# Mutations at the interface of a nanobody with a DUF2188 domain-containing protein

The starting design was a nanobody (VHH) modelled against a DUF2188 domain-containing protein from Gammaproteobacteria, with its three binding loops gathered around a helix and a neighbouring strand. All structures and outcomes reported here came from a prediction model rather than experiment, and real binding may differ.

Target sequence: MPYFIYNIDPKKQLTYLDNNPNYREAREQARGLRAAQAEDDKGTIKIVFAQNQNEAERLLQATREAPVIGDD

Starting nanobody: DVQLVESGGGLVQPGGSLRLSCAASGRGFGFLNMGWFRQAPGKAREFVVAINHHGTTGDAVSLEGRFTISRDNAKNTVYLQINSLRPEDTAVYYCASALPKGGKVLEKPSDYDYWGQGTLVTVSS

Modelled complex:
Amino acid sequence: MPYFIYNIDPKKQLTYLDNNPNYREAREQARGLRAAQAEDDKGTIKIVFAQNQNEAERLLQATREAPVIGDD
Amino acid sequence: DVQLVESGGGLVQPGGSLRLSCAASGRGFGFLNMGWFRQAPGKAREFVVAINHHGTTGDAVSLEGRFTISRDNAKNTVYLQINSLRPEDTAVYYCASALPKGGKVLEKPSDYDYWGQGTLVTVSS
């Protein structure tokens, strides 16, 4: 199961960024992307462990501010 | 936050070659999609070539493969190699960066979040 990386806009839908089978690599990617976000970008970058994009998005929509696994 | 600074522009003769550089500052460069665009006077900004964070590239077909992008993540730098220069290549060249969108190579200006200030390439006629 891969680790999916999404940008979550408080008022908009989820934006898929990437996935990675390795948690350490996904964590470093998420940290790097957060550092690279524009200051006016109100999105929150989250990692979710899921079988596919559809499941990842269901989990994020159900627990919008609490990712299932792999908080960095 | 990422800041982008292009360099390497100048006056060149037709048939010549030029390499532009784009230095990125800030953390996270290796995870970003990078692209080169250009704008000739009185024309819209157009896509030249781009590279995603996995190293997959794409270019504008109309440019006939004369433009090659590469990146050096250790130096936080993206390059544009321009070969067989023509007078119609005269333009301001812009480096841009964006968050990834899966494995896509991003080709629209609206896909990009940060832009450099540009470097002028003039090809004598």

Residues were numbered sequentially along each chain, not by an antibody scheme. In the nanobody's CDR1, Arg27, Phe31 and Leu32 lay along the target helix from Glu28 to Ala36. In CDR2, His53 and His54 hydrogen-bonded to target Asp18. CDR3 bridged helix and strand through Leu99, Pro100 and Gly102, while its Tyr114 reached the loop beyond the helix. From the framework, Val2 touched target Ala36, and Asp1 made a backbone hydrogen bond with Ala35, close to the similarly charged Glu39.

Each design was built on, and compared with, the best one up to that point, called the parent sequence.

## G102S

Gly102 in CDR3 formed a backbone-to-backbone hydrogen bond with Leu17 of the target strand. Replacing it with serine gave a large predicted loss, and the nanobody could no longer be placed reliably. Glycine may have allowed a close approach or a backbone conformation that even a small side chain hindered.

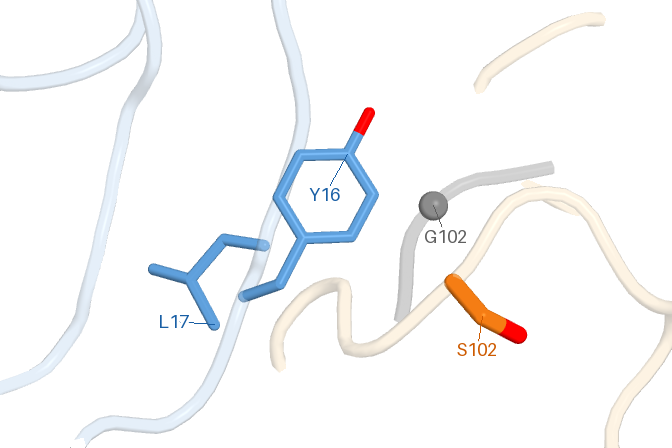
G102S overlaid on the parent's pose near target Tyr16 and Leu17, with the old side chain gray, the new one orange and target residues blue, as in all close-ups. Each close-up shows one of several predicted models, with close polar atoms joined by dashes; the text follows the consensus of the predictions, so the two can differ.

## L32A

Leu32 in CDR1 rested against Ala36 of the target helix. With alanine there, the design ranked far worse and had no dependable binding mode. A methyl group was probably too short to maintain this hydrophobic contact.

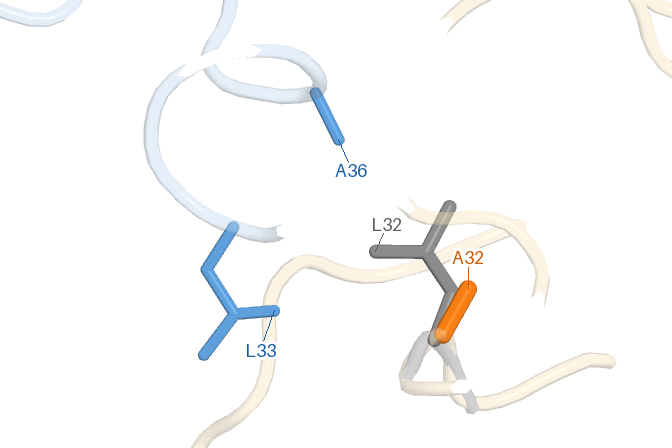
L32A overlaid on the parent's pose, with target Leu33 and Ala36.

## H54N + G102W

These mutations replaced His54, hydrogen-bonded to target Asp18, and Gly102, paired with Leu17. Together they were predicted to diminish binding sharply, leaving the arrangement of the complex uncertain. Tryptophan seemed unlikely to fit where serine had not, although the asparagine's effect could not be separated.

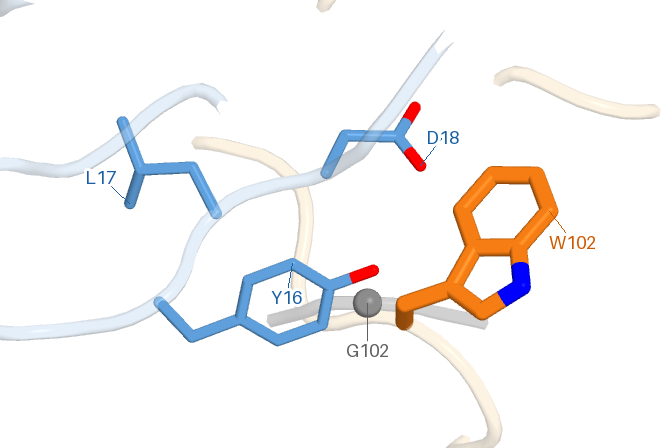
G102W overlaid on the parent's pose, with target Tyr16, Leu17 and Asp18.

## G102R

Arginine, long and positively charged, replaced the glycine beside target Leu17. This design also ranked far worse, with no trustworthy placement. Since very different side chains had fared alike, the position appeared to favor having none.

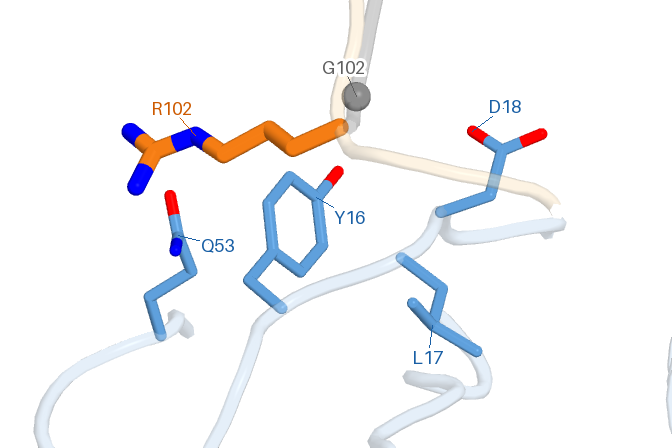
G102R overlaid on the parent's pose, with target Tyr16, Leu17, Asp18 and Gln53.

## R27V + L99Y

Arg27 in CDR1 lay against target Arg31 and Ala35, and Leu99 in CDR3 against Leu33. Changing them to valine and tyrosine brought a large predicted loss. No reliable complex emerged, so lost reach at position 27 could not be distinguished from crowding at 99.

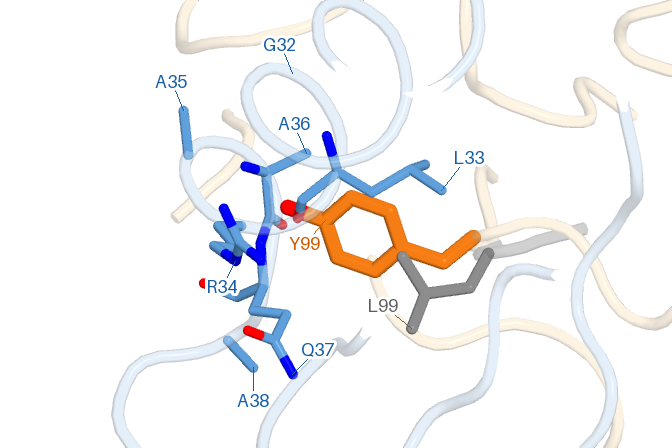
L99Y overlaid on the parent's pose, with target residues Gly32 through Ala38.

## F31Y + K101R

Phe31 in CDR1 covered Glu28, Gln29, Gly32 and Leu33 on the target helix, whereas Lys101 in CDR3 only grazed Tyr16 and Leu17. The design with tyrosine and arginine ranked better and became the parent sequence.

Tyr31 kept the same partners, and Arg101 settled against target Thr15. Elsewhere, Tyr114 gained a hydrogen bond to the Ala36 backbone, while Arg27 left target Arg31. A flat ring plausibly suited the space over Gly32, and arginine may have gripped the strand better, but neither mutation could be credited individually.

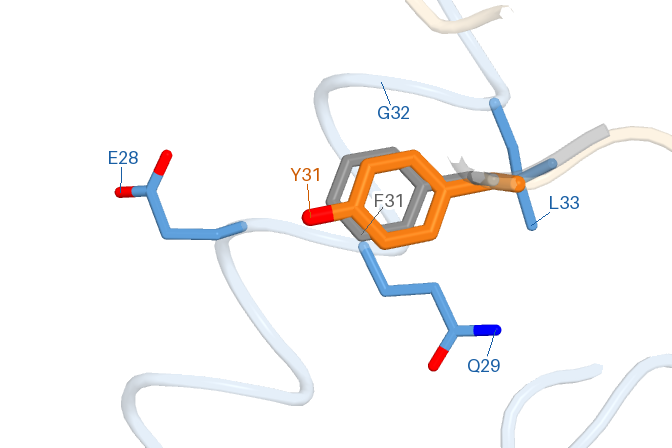
F31Y with target Glu28, Gln29, Gly32 and Leu33.

## Y31V

Valine replaced the new Tyr31, which spanned the target helix from Glu28 to Leu33. The result was a large predicted loss. Val31 retained Gln29, Gly32 and Leu33 but missed Glu28; Leu99 also lost target Leu33, and Tyr114 its bond to Ala36. The short, branched side chain probably covered too little of the helix to steady its neighbours.

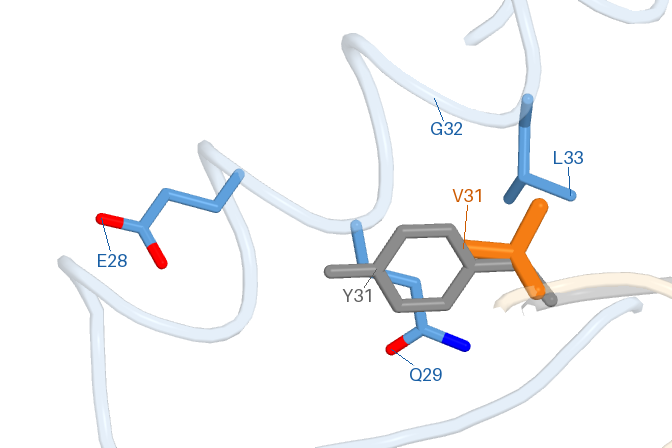
Y31V with target Glu28, Gln29, Gly32 and Leu33.

## R27I + Y31Q

In the parent sequence, Arg27 touched target Ala35 and Tyr31 lay over the patch around Gly32. Substituting isoleucine and glutamine was predicted to diminish binding greatly. Ile27 kept Ala35, and Gln31 hydrogen-bonded to Gln29, but the Glu28 contact and the bond from Tyr114 to Ala36 disappeared. The new polar bond may have been poor compensation for the ring, though the isoleucine could also have contributed.

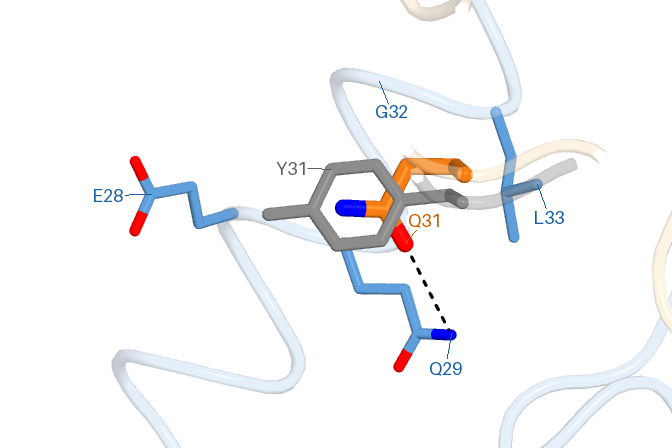
Y31Q with target Glu28, Gln29, Gly32 and Leu33.

## Y31K + Y114V

Here Tyr31 on the helix was changed along with Tyr114, which touched target Ala38 and hydrogen-bonded to the backbone of Ala36 and Ala38. The ranking was essentially unchanged, and the parent sequence was retained.

Lys31 contacted Gln29, Gly32 and Leu33, Val114 touched Ala38 without the hydrogen bonds, and Leu99 gained target Leu17. Lysine's long aliphatic stem may have partly replaced the ring, or the two mutations may have offset each other.

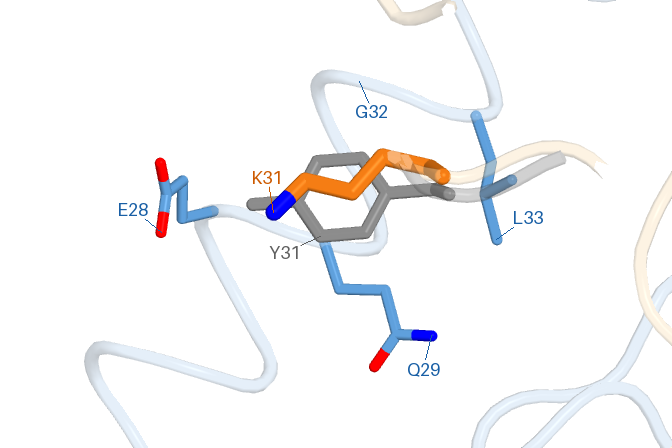
Y31K with target Glu28, Gln29, Gly32 and Leu33.

## H53N + P100I

His53 in CDR2 lay against target Asp18 and hydrogen-bonded to it, while Pro100 in CDR3 contacted both Leu17 and Leu33. With asparagine and isoleucine in their places, the design ranked far worse and its position on the target was unresolved. A disturbed polar anchor, the loss of proline's rigidity, or both could have been responsible.

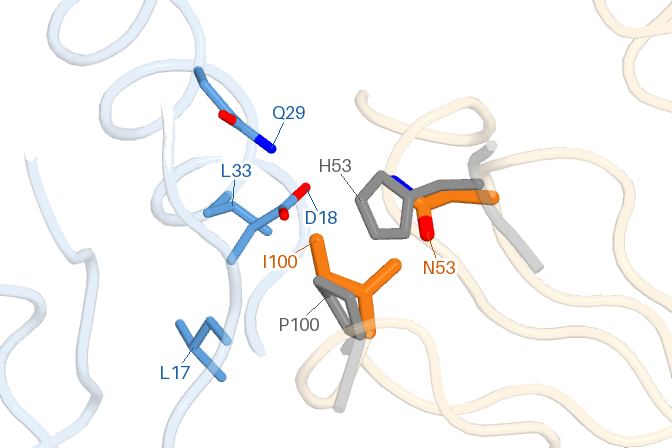
P100I and H53N with target Leu17, Asp18, Gln29 and Leu33.

## L99T

Leu99 made a hydrophobic contact with target Leu33. Threonine was predicted to diminish binding severely, and no convincing complex was obtained. Being shorter and partly polar, it was probably a poor partner for a leucine.

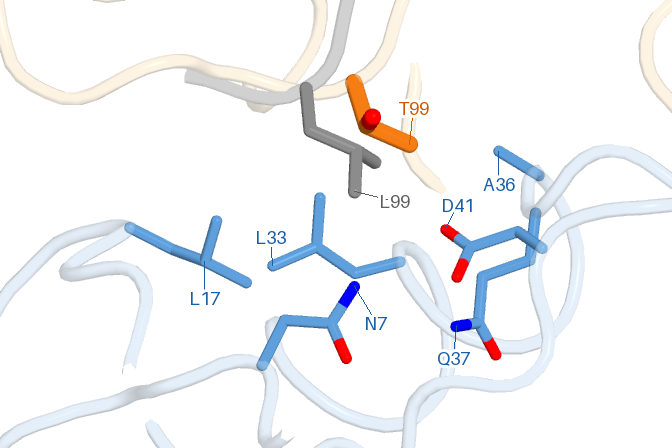
L99T with target Asn7, Leu17, Leu33, Ala36, Gln37 and Asp41.

## L32E + Y114A

Leu32 touched target Ala36, and Tyr114 bonded to the backbone of Ala36 and Ala38. A large predicted loss followed their replacement with glutamate and alanine, and the binding mode became uncertain. A charge against the nonpolar Ala36 was a plausible cause, although this design alone could not apportion the effect.

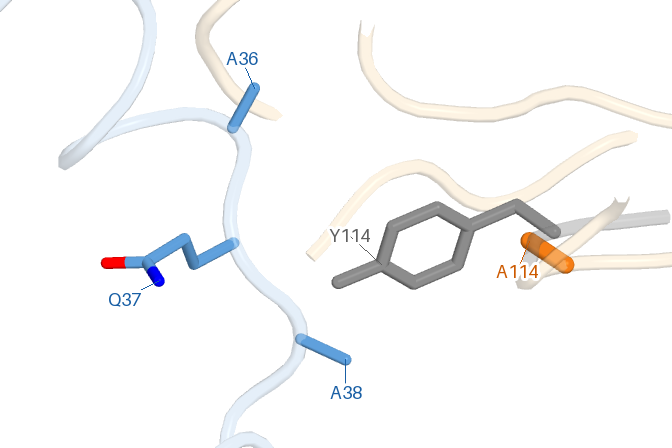
Y114A with target Ala36, Gln37 and Ala38.

## Y31L + L99T

Tyr31 and Leu99, which both touched target Leu33, became leucine and threonine. The pair ranked far worse and could not be docked with confidence. L99T had done the same alone, so little could be inferred about Leu31.

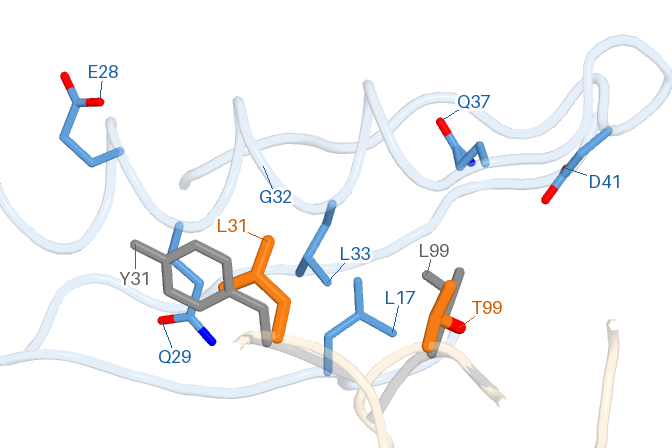
Y31L and L99T overlaid on the parent's pose, with target Leu17, Glu28, Gln29, Gly32, Leu33, Gln37 and Asp41.

## Y31F + P100Y

Tyr31 on the helix reverted to phenylalanine, and tyrosine replaced Pro100, which bridged target Leu17 and Leu33. The predicted loss was large, with no well-defined placement. Because phenylalanine had been accommodated in the starting design, the bulky Tyr100 was the likelier cause.

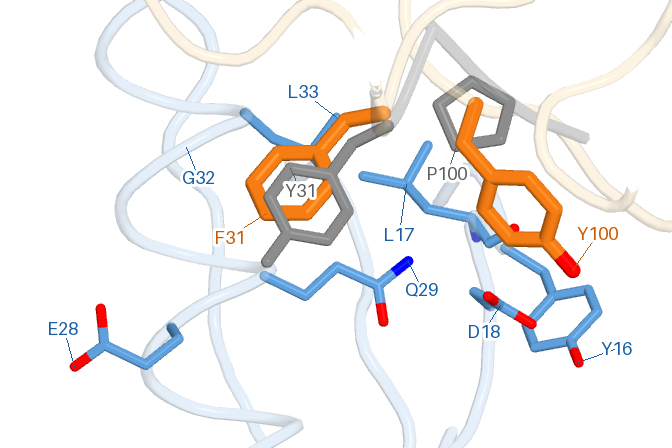
Y31F and P100Y overlaid on the parent's pose, with target Tyr16, Leu17, Asp18, Glu28, Gln29, Gly32 and Leu33.

## Y31I

Isoleucine was placed where Tyr31 had covered target Glu28, Gln29, Gly32 and Leu33. This design ranked far worse and lacked a reliable orientation. Like valine, isoleucine branches close to the backbone, suggesting that shape mattered here more than hydrophobicity alone.

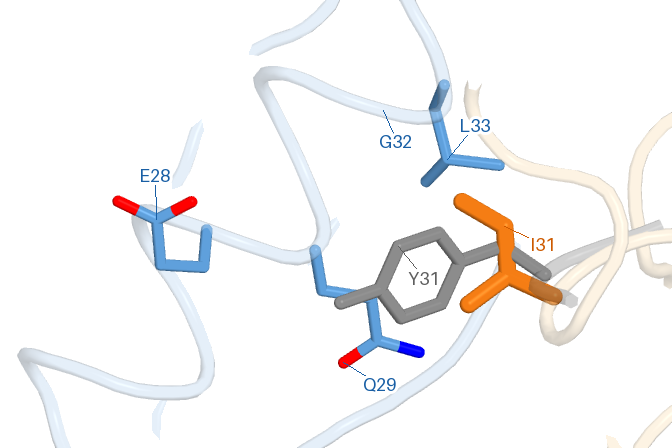
Y31I with target Glu28, Gln29, Gly32 and Leu33.

## Y114A

Alanine alone replaced Tyr114, removing the ring that touched target Ala38 and bonded to the backbone of Ala36 and Ala38. The mutation was predicted to boost binding and was carried forward.

Ala114 made no persistent target contact, and Val2 lost Ala36, so the contacts did not explain the gain. The result did implicate L32E in the earlier loss with L32E + Y114A. It also raised the possibility that Y114V had masked a cost of Y31K.

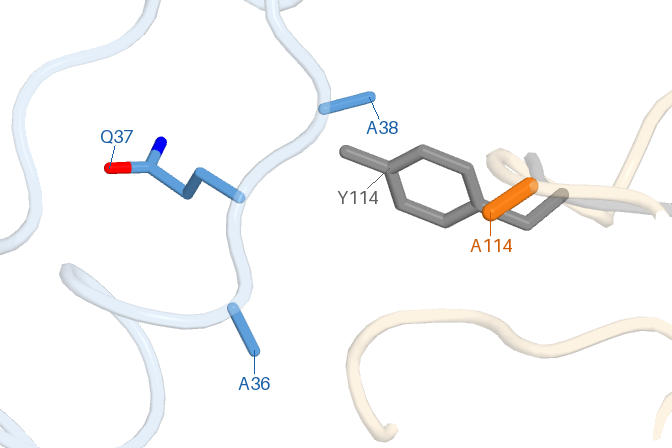
Y114A with target Ala36, Gln37 and Ala38.

## The resulting design and the target's preferences

The best design overall carried F31Y + K101R + Y114A. It ranked far better than the starting design, and its interface was predicted with confidence.

Final nanobody: DVQLVESGGGLVQPGGSLRLSCAASGRGFGYLNMGWFRQAPGKAREFVVAINHHGTTGDAVSLEGRFTISRDNAKNTVYLQINSLRPEDTAVYYCASALPRGGKVLEKPSDYDAWGQGTLVTVSS

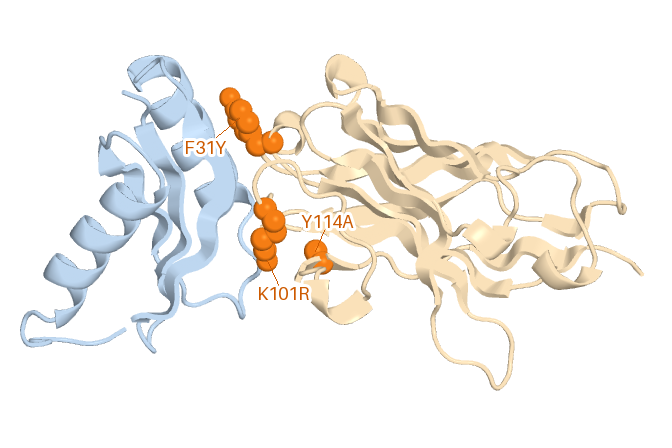
The whole final complex, with the target pale blue, the nanobody pale orange and side chains that differ from the start as orange spheres.

On the target helix, the predictions favored an aromatic ring at nanobody position 31 over Glu28, Gln29, Gly32 and Leu33, with leucines at 32 and 99 against Ala36 and Leu33. Pro100 linked the helix to the strand. Along the strand, they favored glycine at 102 for the backbone bond to Leu17. The best design also had His53 bonded to Asp18 and Arg101 against Thr15, although these two, like Pro100, were never varied alone.

The predictions argued against a side chain at 102, valine or isoleucine at 31, alanine or glutamate at 32, and threonine at 99. At 114, beside the target loop, they preferred a small alanine to tyrosine, despite the hydrogen bonds given up.